# A minibinder interface on homogentisate 1,2-dioxygenase

The surface that this binder covers on *Sphingomonas* homogentisate 1,2-dioxygenase consists mostly of strands and adjoining loops, where exposed backbone lies among hydrophobic and charged side chains. The 68-residue minibinder meets it chiefly with its third strand, its helix and its C-terminal loop. All complexes described here are modelled, and the binding outcomes are predictions drawn from them rather than measurements.

Target sequence: MVRFLPSMLEPLVAGIAAAVGVTHPANAAMQDPATDPGCANVRVAIPAELSHWSMRSPLTAGNAPRNAPVLAIGRAADLRLAPLGEVQPRIAPGKTPTPGSYAGLAMFQVALPGTYRVALGQRAWIDVIRGRSGVPSSAHTMGPRCTGVAKLVDFRLRPGRYVLQLTGAPAQTLPATIVRVK

Starting binder sequence: MKVKIKDSTAPSGRVRVQITLESDEGRTLPVVVDGMMPLAEAYEIAFKVVEQSMDYPLEFKYNPKKPQ

Computed backbone of the complex, before any changes:
């Protein structure tokens, strides 16, 4: 099985001057198509399960489990995170967060057993927690470039109450959503 | 996996290149480059974006060495 076309599709490029001296800071919003110069003339379709991705509402993430707000499945939010040192995590993060990063907590309710997909607009570590136990992920991928979706991680969940714990985020605002995919 | 490619050039010189990847399971990733540029440049941009995004339509799986 061939994953993509052979080299016969190599473009004949006389010169590549499209990237004129980019001096913008790379750390702030590289997944936003408006601020990534490699995406200026590019449209990539948003994944179908994320058709709601652009319809985000502000949501202040919790800094402790007791004040984690609800992130409704099927709704997208611009999560406002806190500096990592101000957050009391539910469990030890599965990956050590970068110093100076942001973190936050939300909760969500699962009504139907199935596979749930967490999508983020920036790279951050995702823990999905039932009680005091982290649920292992069942699949993941990087988001398609130029869509504003940076990361997708799947979890097999049974009905119940879960905490979404996000750590290691590079910025205070983190777009996020949870959808059922199976 | 299928790859479909279309291009056009308007009388103004505006070009459009679309590359669509389709996995065996029917998942698609359409990538469109559209603008005032040489057609060859639009192709290079489109293939670069496709290359950087191709894992999405092909597989979405657990990697025990890097679980996220």
């Amino acid at each position: 099985m061939v994953r993509f076309l052979p080299s016969m599709l190599e473009p004949l490029v006389a010169g590549i001057a499209a990237a004129v001296g980019v001096t913008h800071p790379a750390n702030a919003a590289m997944q936003d198509p408006a601020t990534d110069p490699g995406c200026a003339n590019v449209r990539v379709a948003i994944p179908a399960e994320l058709s709601h991705w652009s319809m985000r509402s502000p949501l202040t993430a919790g800094n402790a489990p007791r004040n984690a707000p609800v992130l409704a499945i099927g709704r997208a939010a611009d999560l406002r995170l806190a500096p990592l040192g101000e957050v009391q995590p539910r469990i030890a993060p599965g990956k050590t967060p970068t110093p100076g990063s942001y973190a936050g907590l939300a909760m969500f309710q699962v009504a139907l057993p199935g596979t749930y997909r967490v999508a983020l607009g920036q790279r951050a570590w995702i823990d999905v927690i039932r009680g005091r136990s982290g649920v292992p992920s069942s699949a993941h991928t990087m988001g398609p470039r130029c869509t504003g979706v940076a990361k997708l991680v799947d979890f097999r969940l049974r009905p119940g109450r879960y905490v979404l714990q996000l750590t290691g985020a590079p910025a205070q605002t983190l777009p996020a959503t949870i959808v059922r995919v199976k | 996996m299928k790859v479909k490619i279309k291009d056009s050039t308007a009388p103004s010189g505006r070009v459009r290149v679309q590359i669509t990847l389709e996995s065996d399971e029917g998942r698609t990733l359409p990538v469109v480059v559209d603008g005032m540029m040489p057609l060859a440049e639009a192709y290079e941009i489109a293939f670069k974006v496709v290359e950087q995004s191709m894992d999405y339509p092909l597989e979405f799986k657990y990697n025990p060495k890097k679980p996220q």

Each mutant is made from and compared with the incumbent, the best design so far. Residues belong to the binder unless marked as the target's.

## The C-terminal loop and the strand edge

The first mutant carries M to Q at position 1 and F to N at position 60. Predicted affinity worsens greatly. M1 has no stable target contact, whereas F60, in the loop, lies against target R117, A139, H140, T141, L152 and D154. The mutant cannot be placed reliably, plausibly because a small, polar amide cannot fill the space the ring leaves.

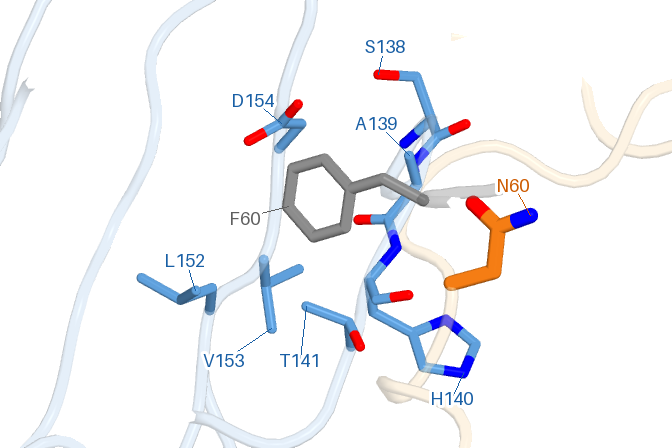
F to N at position 60, overlaid on the earlier pose near target H140, L152 and D154, with the old side chain gray, the new orange and target residues blue. Throughout, dashed lines are the polar contacts of just the one model drawn; some don't hold up in repeat predictions, and the text doesn't count them.

With D to E at position 34 and K to R at position 66, the design is predicted to be a better binder, and becomes the incumbent. E34, on the third strand, keeps the backbone pairing with target N41, and R66 keeps a backbone hydrogen bond to target H140. Elsewhere, R27 no longer approaches target R117, which may ease repulsion, but neither mutation can be credited alone.

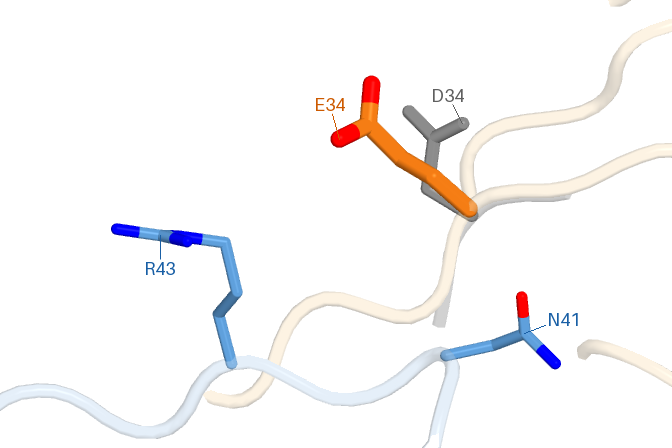
D to E at position 34, beside target N41 and R43.

Against this incumbent, E to D at position 34 with S to N at position 53 is computed to be worse. D34 still pairs with target N41. On the helix, N53 preserves serine's contact with target P144 and hydrogen bond to the backbone of target R145, while adding packing against that arginine. These contacts do not explain the decline.

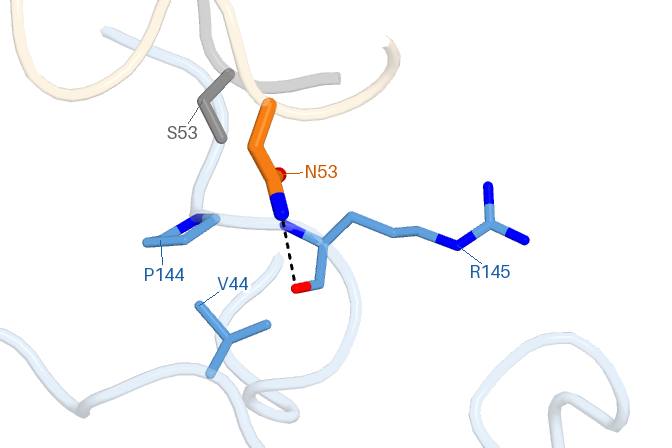
S to N at position 53, beside target V44, P144 and R145.

By the model's reckoning, V to W at position 32 with S to Y at position 53 gives a far weaker binder. V32 pairs with the backbone of target R43, and S53 sits against target P144. No dependable complex emerges, perhaps because large rings obstruct these close approaches.

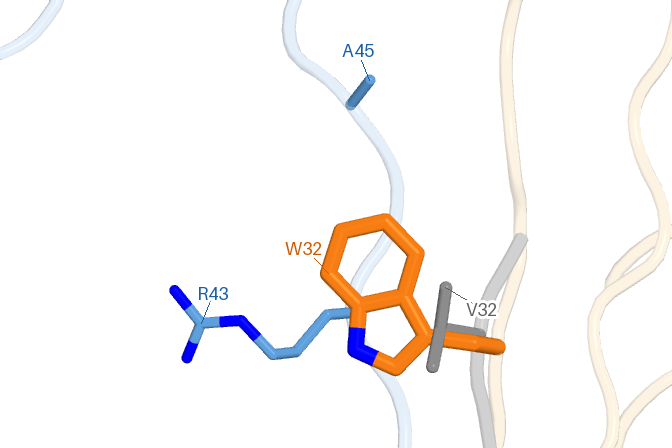
V to W at position 32, overlaid on the earlier pose near target R43 and A45.

## The helix face and its flanks

For V to L at position 49 with Y to W at position 56, predicted affinity falls steeply. In the incumbent, V49 rests on target V42, while Y56 fits among target P47, P144 and L152 and hydrogen-bonds to target E49. The mutant's placement is uncertain. Both mutations add bulk and one removes a hydroxyl, so poorer shape or a lost bond could be responsible.

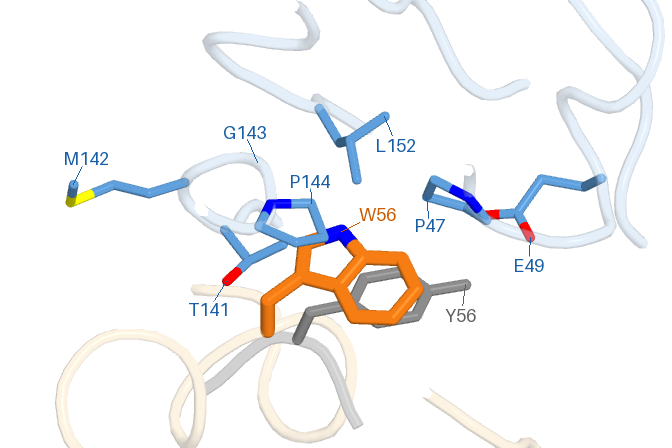
Y to W at position 56, overlaid on the earlier pose near target P47, E49 and P144.

The next mutant combines I to K at position 45, Q to E at position 52 and R to K at position 66. Predicted affinity improves, and all three are carried forward. Where I45 only grazes target V42, K45 lies against target G38 and V42 and hydrogen-bonds to the backbone of target A40. E52 turns a hydrogen bond with target R145 into a salt bridge. Together, these helix contacts may outweigh the restored K66's fainter contact with target H140.

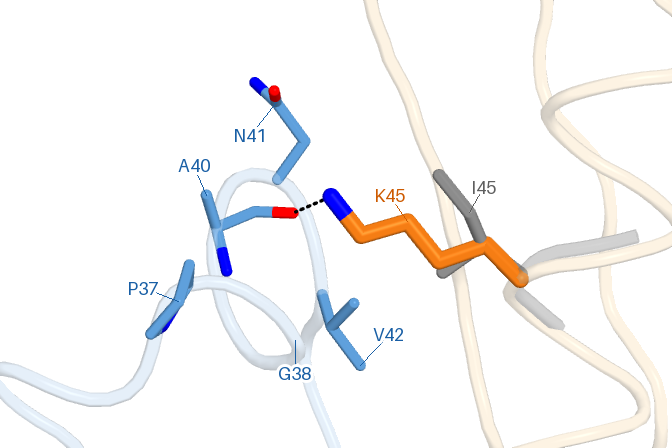
I to K at position 45, beside target G38, A40 and V42.

Changing V to Y at position 32 and K to R at position 45 is expected to be roughly neutral, so the incumbent stands. Y32 keeps valine's pairing and packing with target R43. R45 retains the bond to target A40 but loses lysine's packing, and Y56 loses its bond to target E49. A regained backbone bond from K66 to target H140 may partly compensate.

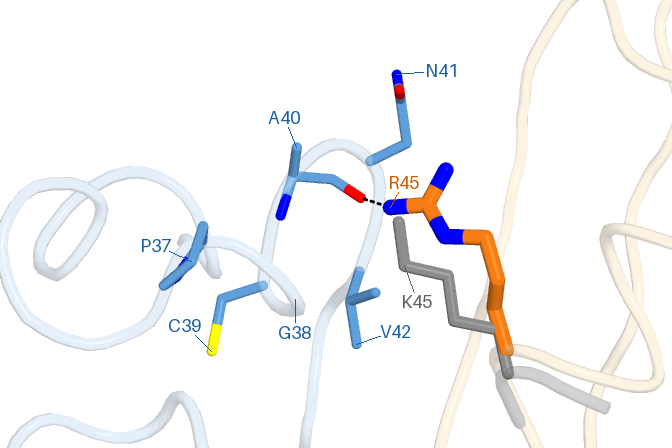
K to R at position 45, beside target G38, A40 and V42.

Compared with the incumbent, V to W at position 31, F to I at position 60 and Y to E at position 62 together are predicted to be far worse. V31 ordinarily touches target V44, and Y62 target S138. Without a trustworthy mutant complex, crowding on the strand and the loss of two aromatic rings from the loop both remain possible causes.

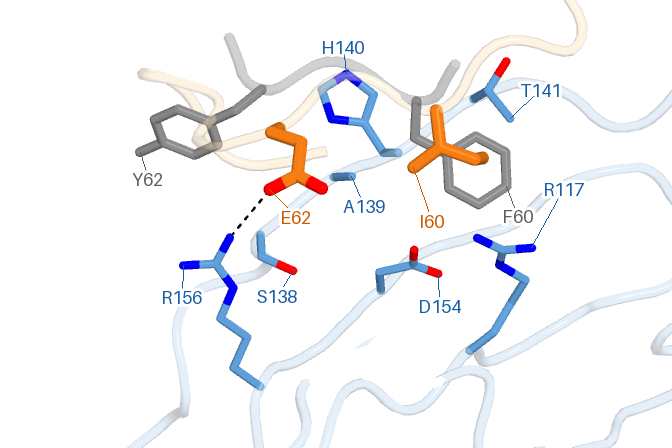
F to I at position 60 and Y to E at position 62, near target R117, S138 and H140.

The model rates K to I at position 45, D to K at position 55 and Y to F at position 56 as a much weaker combination. I45 cannot make lysine's bond to target A40, and K55 loses aspartate's slight contact with target T141. F56 leaves the tyrosine site and merely brushes target M142, while E52 loses its salt bridge. The helix appears to loosen at several points.

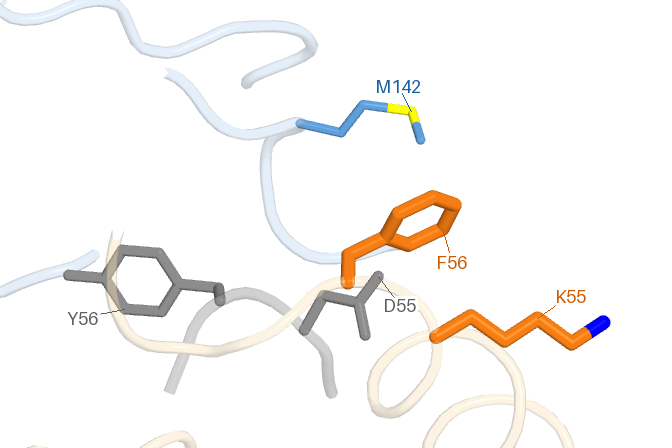
Y to F at position 56 and D to K at position 55 near target M142, with the old binder overlaid on the new pose.

With E to G at position 52 and Q to M at position 68, computed affinity drops sharply. Glycine forfeits the salt bridge to target R145 and may destabilize the helix. The terminal Q68 nestles against target W125, I126 and V153, hydrogen-bonding to target K151 and the backbone of target I126. Methionine lacks its amide and only skims target R156. The pose shifts, consistent with weakened anchoring.

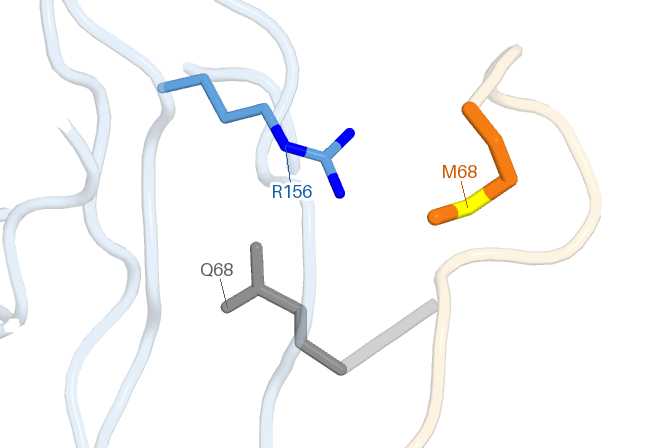
Q to M at position 68 near target R156, with the old binder overlaid on the new pose.

Another mutant has E to K at position 34 and S to T at position 53. Modelled affinity worsens markedly, and no reliable pose is found. Lysine would place positive charge near target R43, while threonine's branch could crowd target P144 where serine fits.

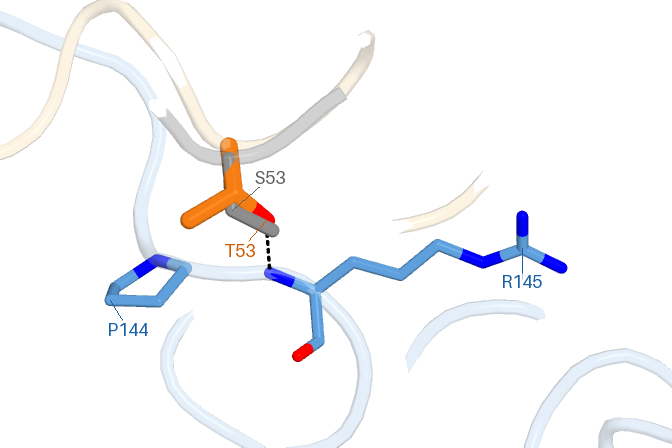
S to T at position 53, beside target P144 and R145.

Combining K to I at position 45 with S to N at position 53 is predicted to give a much worse binder. N53 again keeps serine's contacts, but I45 loses the bond to target A40 and scarcely reaches target V42. Y56 also disengages from target P47 and E49. Both mutants restoring isoleucine thus fare badly, which suggests a role for K45 without isolating it.

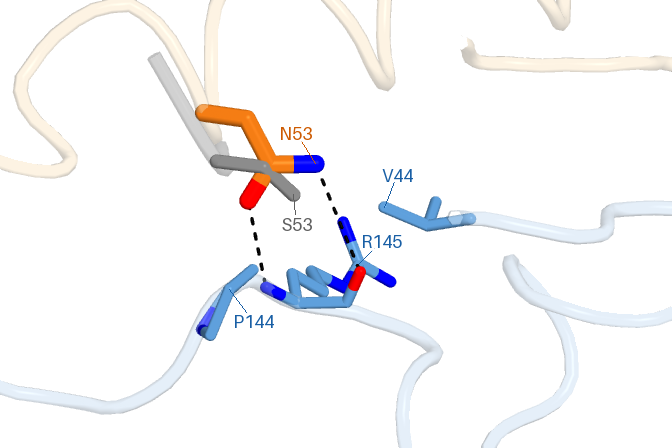
S to N at position 53 near target P144 and R145, with the old binder overlaid on the new pose.

Relative to the incumbent, E to V at position 52 with Y to L at position 56 is computed to be far worse. The binding mode is unresolved, but valine cannot form a salt bridge with target R145, and leucine offers neither a ring for target P47 and P144 nor a hydroxyl for target E49.

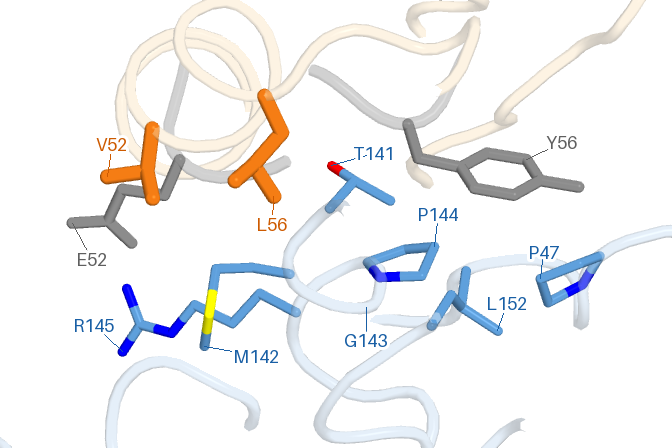
Y to L at position 56 and E to V at position 52, overlaid on the earlier pose near target P47, P144 and R145.

## The paired backbones and the tail

In the model, V to S at position 32 with K to L at position 61 binds far more weakly. V32 and K61 pair with the backbones of target R43 and H140, respectively. Both replacements could in principle keep those bonds, yet no convincing complex forms. Serine's lower strand propensity and smaller packing surface may contribute.

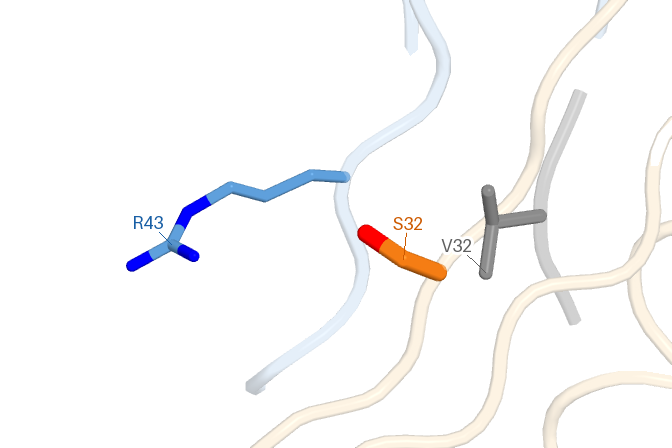
V to S at position 32, beside target R43.

For Y to Q at position 56, F to Y at position 60 and K to V at position 61, expected affinity falls a long way. Glutamine removes the ring lying on target P47 and P144, tyrosine adds a hydroxyl to the closely surrounded F60 site, and valine adds branching beside the pairing with target H140. The mutant's position is too uncertain to separate these effects.

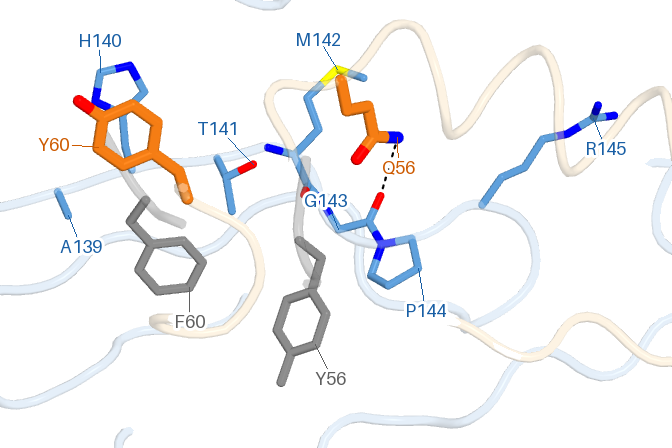
F to Y at position 60 and Y to Q at position 56, near target H140, T141 and P144.

A further mutant carries V to Y at position 32, K to T at position 66 and Q to F at position 68. Predicted affinity worsens greatly, with no well-defined pose. Since Y32 is tolerated in an earlier mutant and K66 only grazes target H140, the likeliest cause is the loss of glutamine's bonds to target I126 and K151.

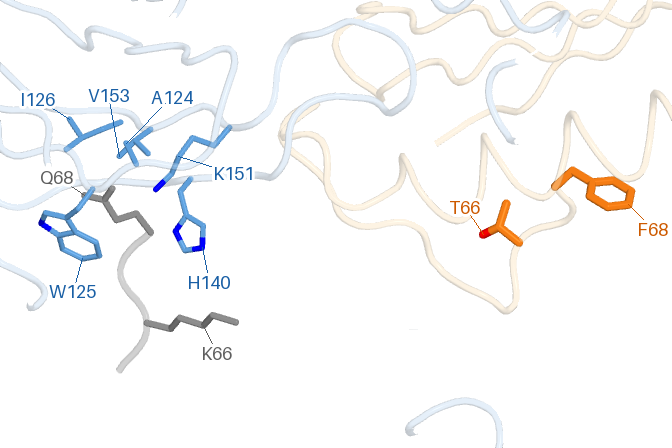
Q to F at position 68 and K to T at position 66, overlaid on the earlier pose near target W125, I126, H140 and K151.

With K to E at position 6 and P to I at position 30, the design is predicted to be a far better binder, and both mutations are kept. Position 6, on the first strand, has no stable target contact before or after. I30, like proline, pairs with and rests against target A45, while K66 regains its backbone bond to target H140. The contacts hardly explain so large a gain. Isoleucine may regularize the third strand, or glutamate may improve the charge balance.

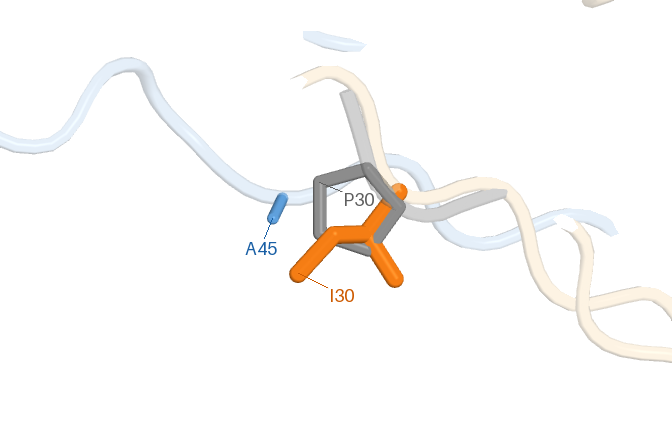
P to I at position 30 near target A45, with the old binder overlaid on the new pose.

## The whole interface

This last mutant is the best overall and is predicted to bind far better than the start, from which it differs by E6, I30, E34, K45 and E52.

Final binder sequence: MKVKIEDSTAPSGRVRVQITLESDEGRTLIVVVEGMMPLAEAYEKAFKVVEESMDYPLEFKYNPKKPQ

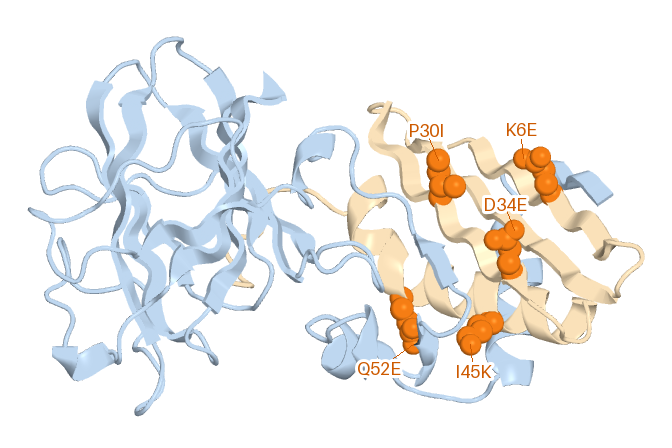
The final complex, with the target pale blue, the binder pale orange and side chains that differ from the start as orange spheres.

The predictions favor a strand that pairs with target A45, R43 and N41 through positions 30, 32 and 34. Strand-forming isoleucine appears to suit 30, valine or tyrosine serves at 32, and glutamate at 34 forms a salt bridge with target R43 in the final model. On the helix, they favor lysine at 45 to reach the backbone of target A40, compact valine at 49, an acid at 52 opposite target R145, small serine at 53 and tyrosine at 56. The loop appears to need phenylalanine at 60 for broad packing, backbone pairing at 61 and a hydrogen-bonding glutamine at 68.

Because every mutant combines mutations, these individual preferences remain inferences. Within that limit, the predictions argue against enlarging positions 49 and 53, placing positive charge at 34, stripping the polar groups from 45, 52 or 68, and replacing Y56 or F60, even with other aromatic residues.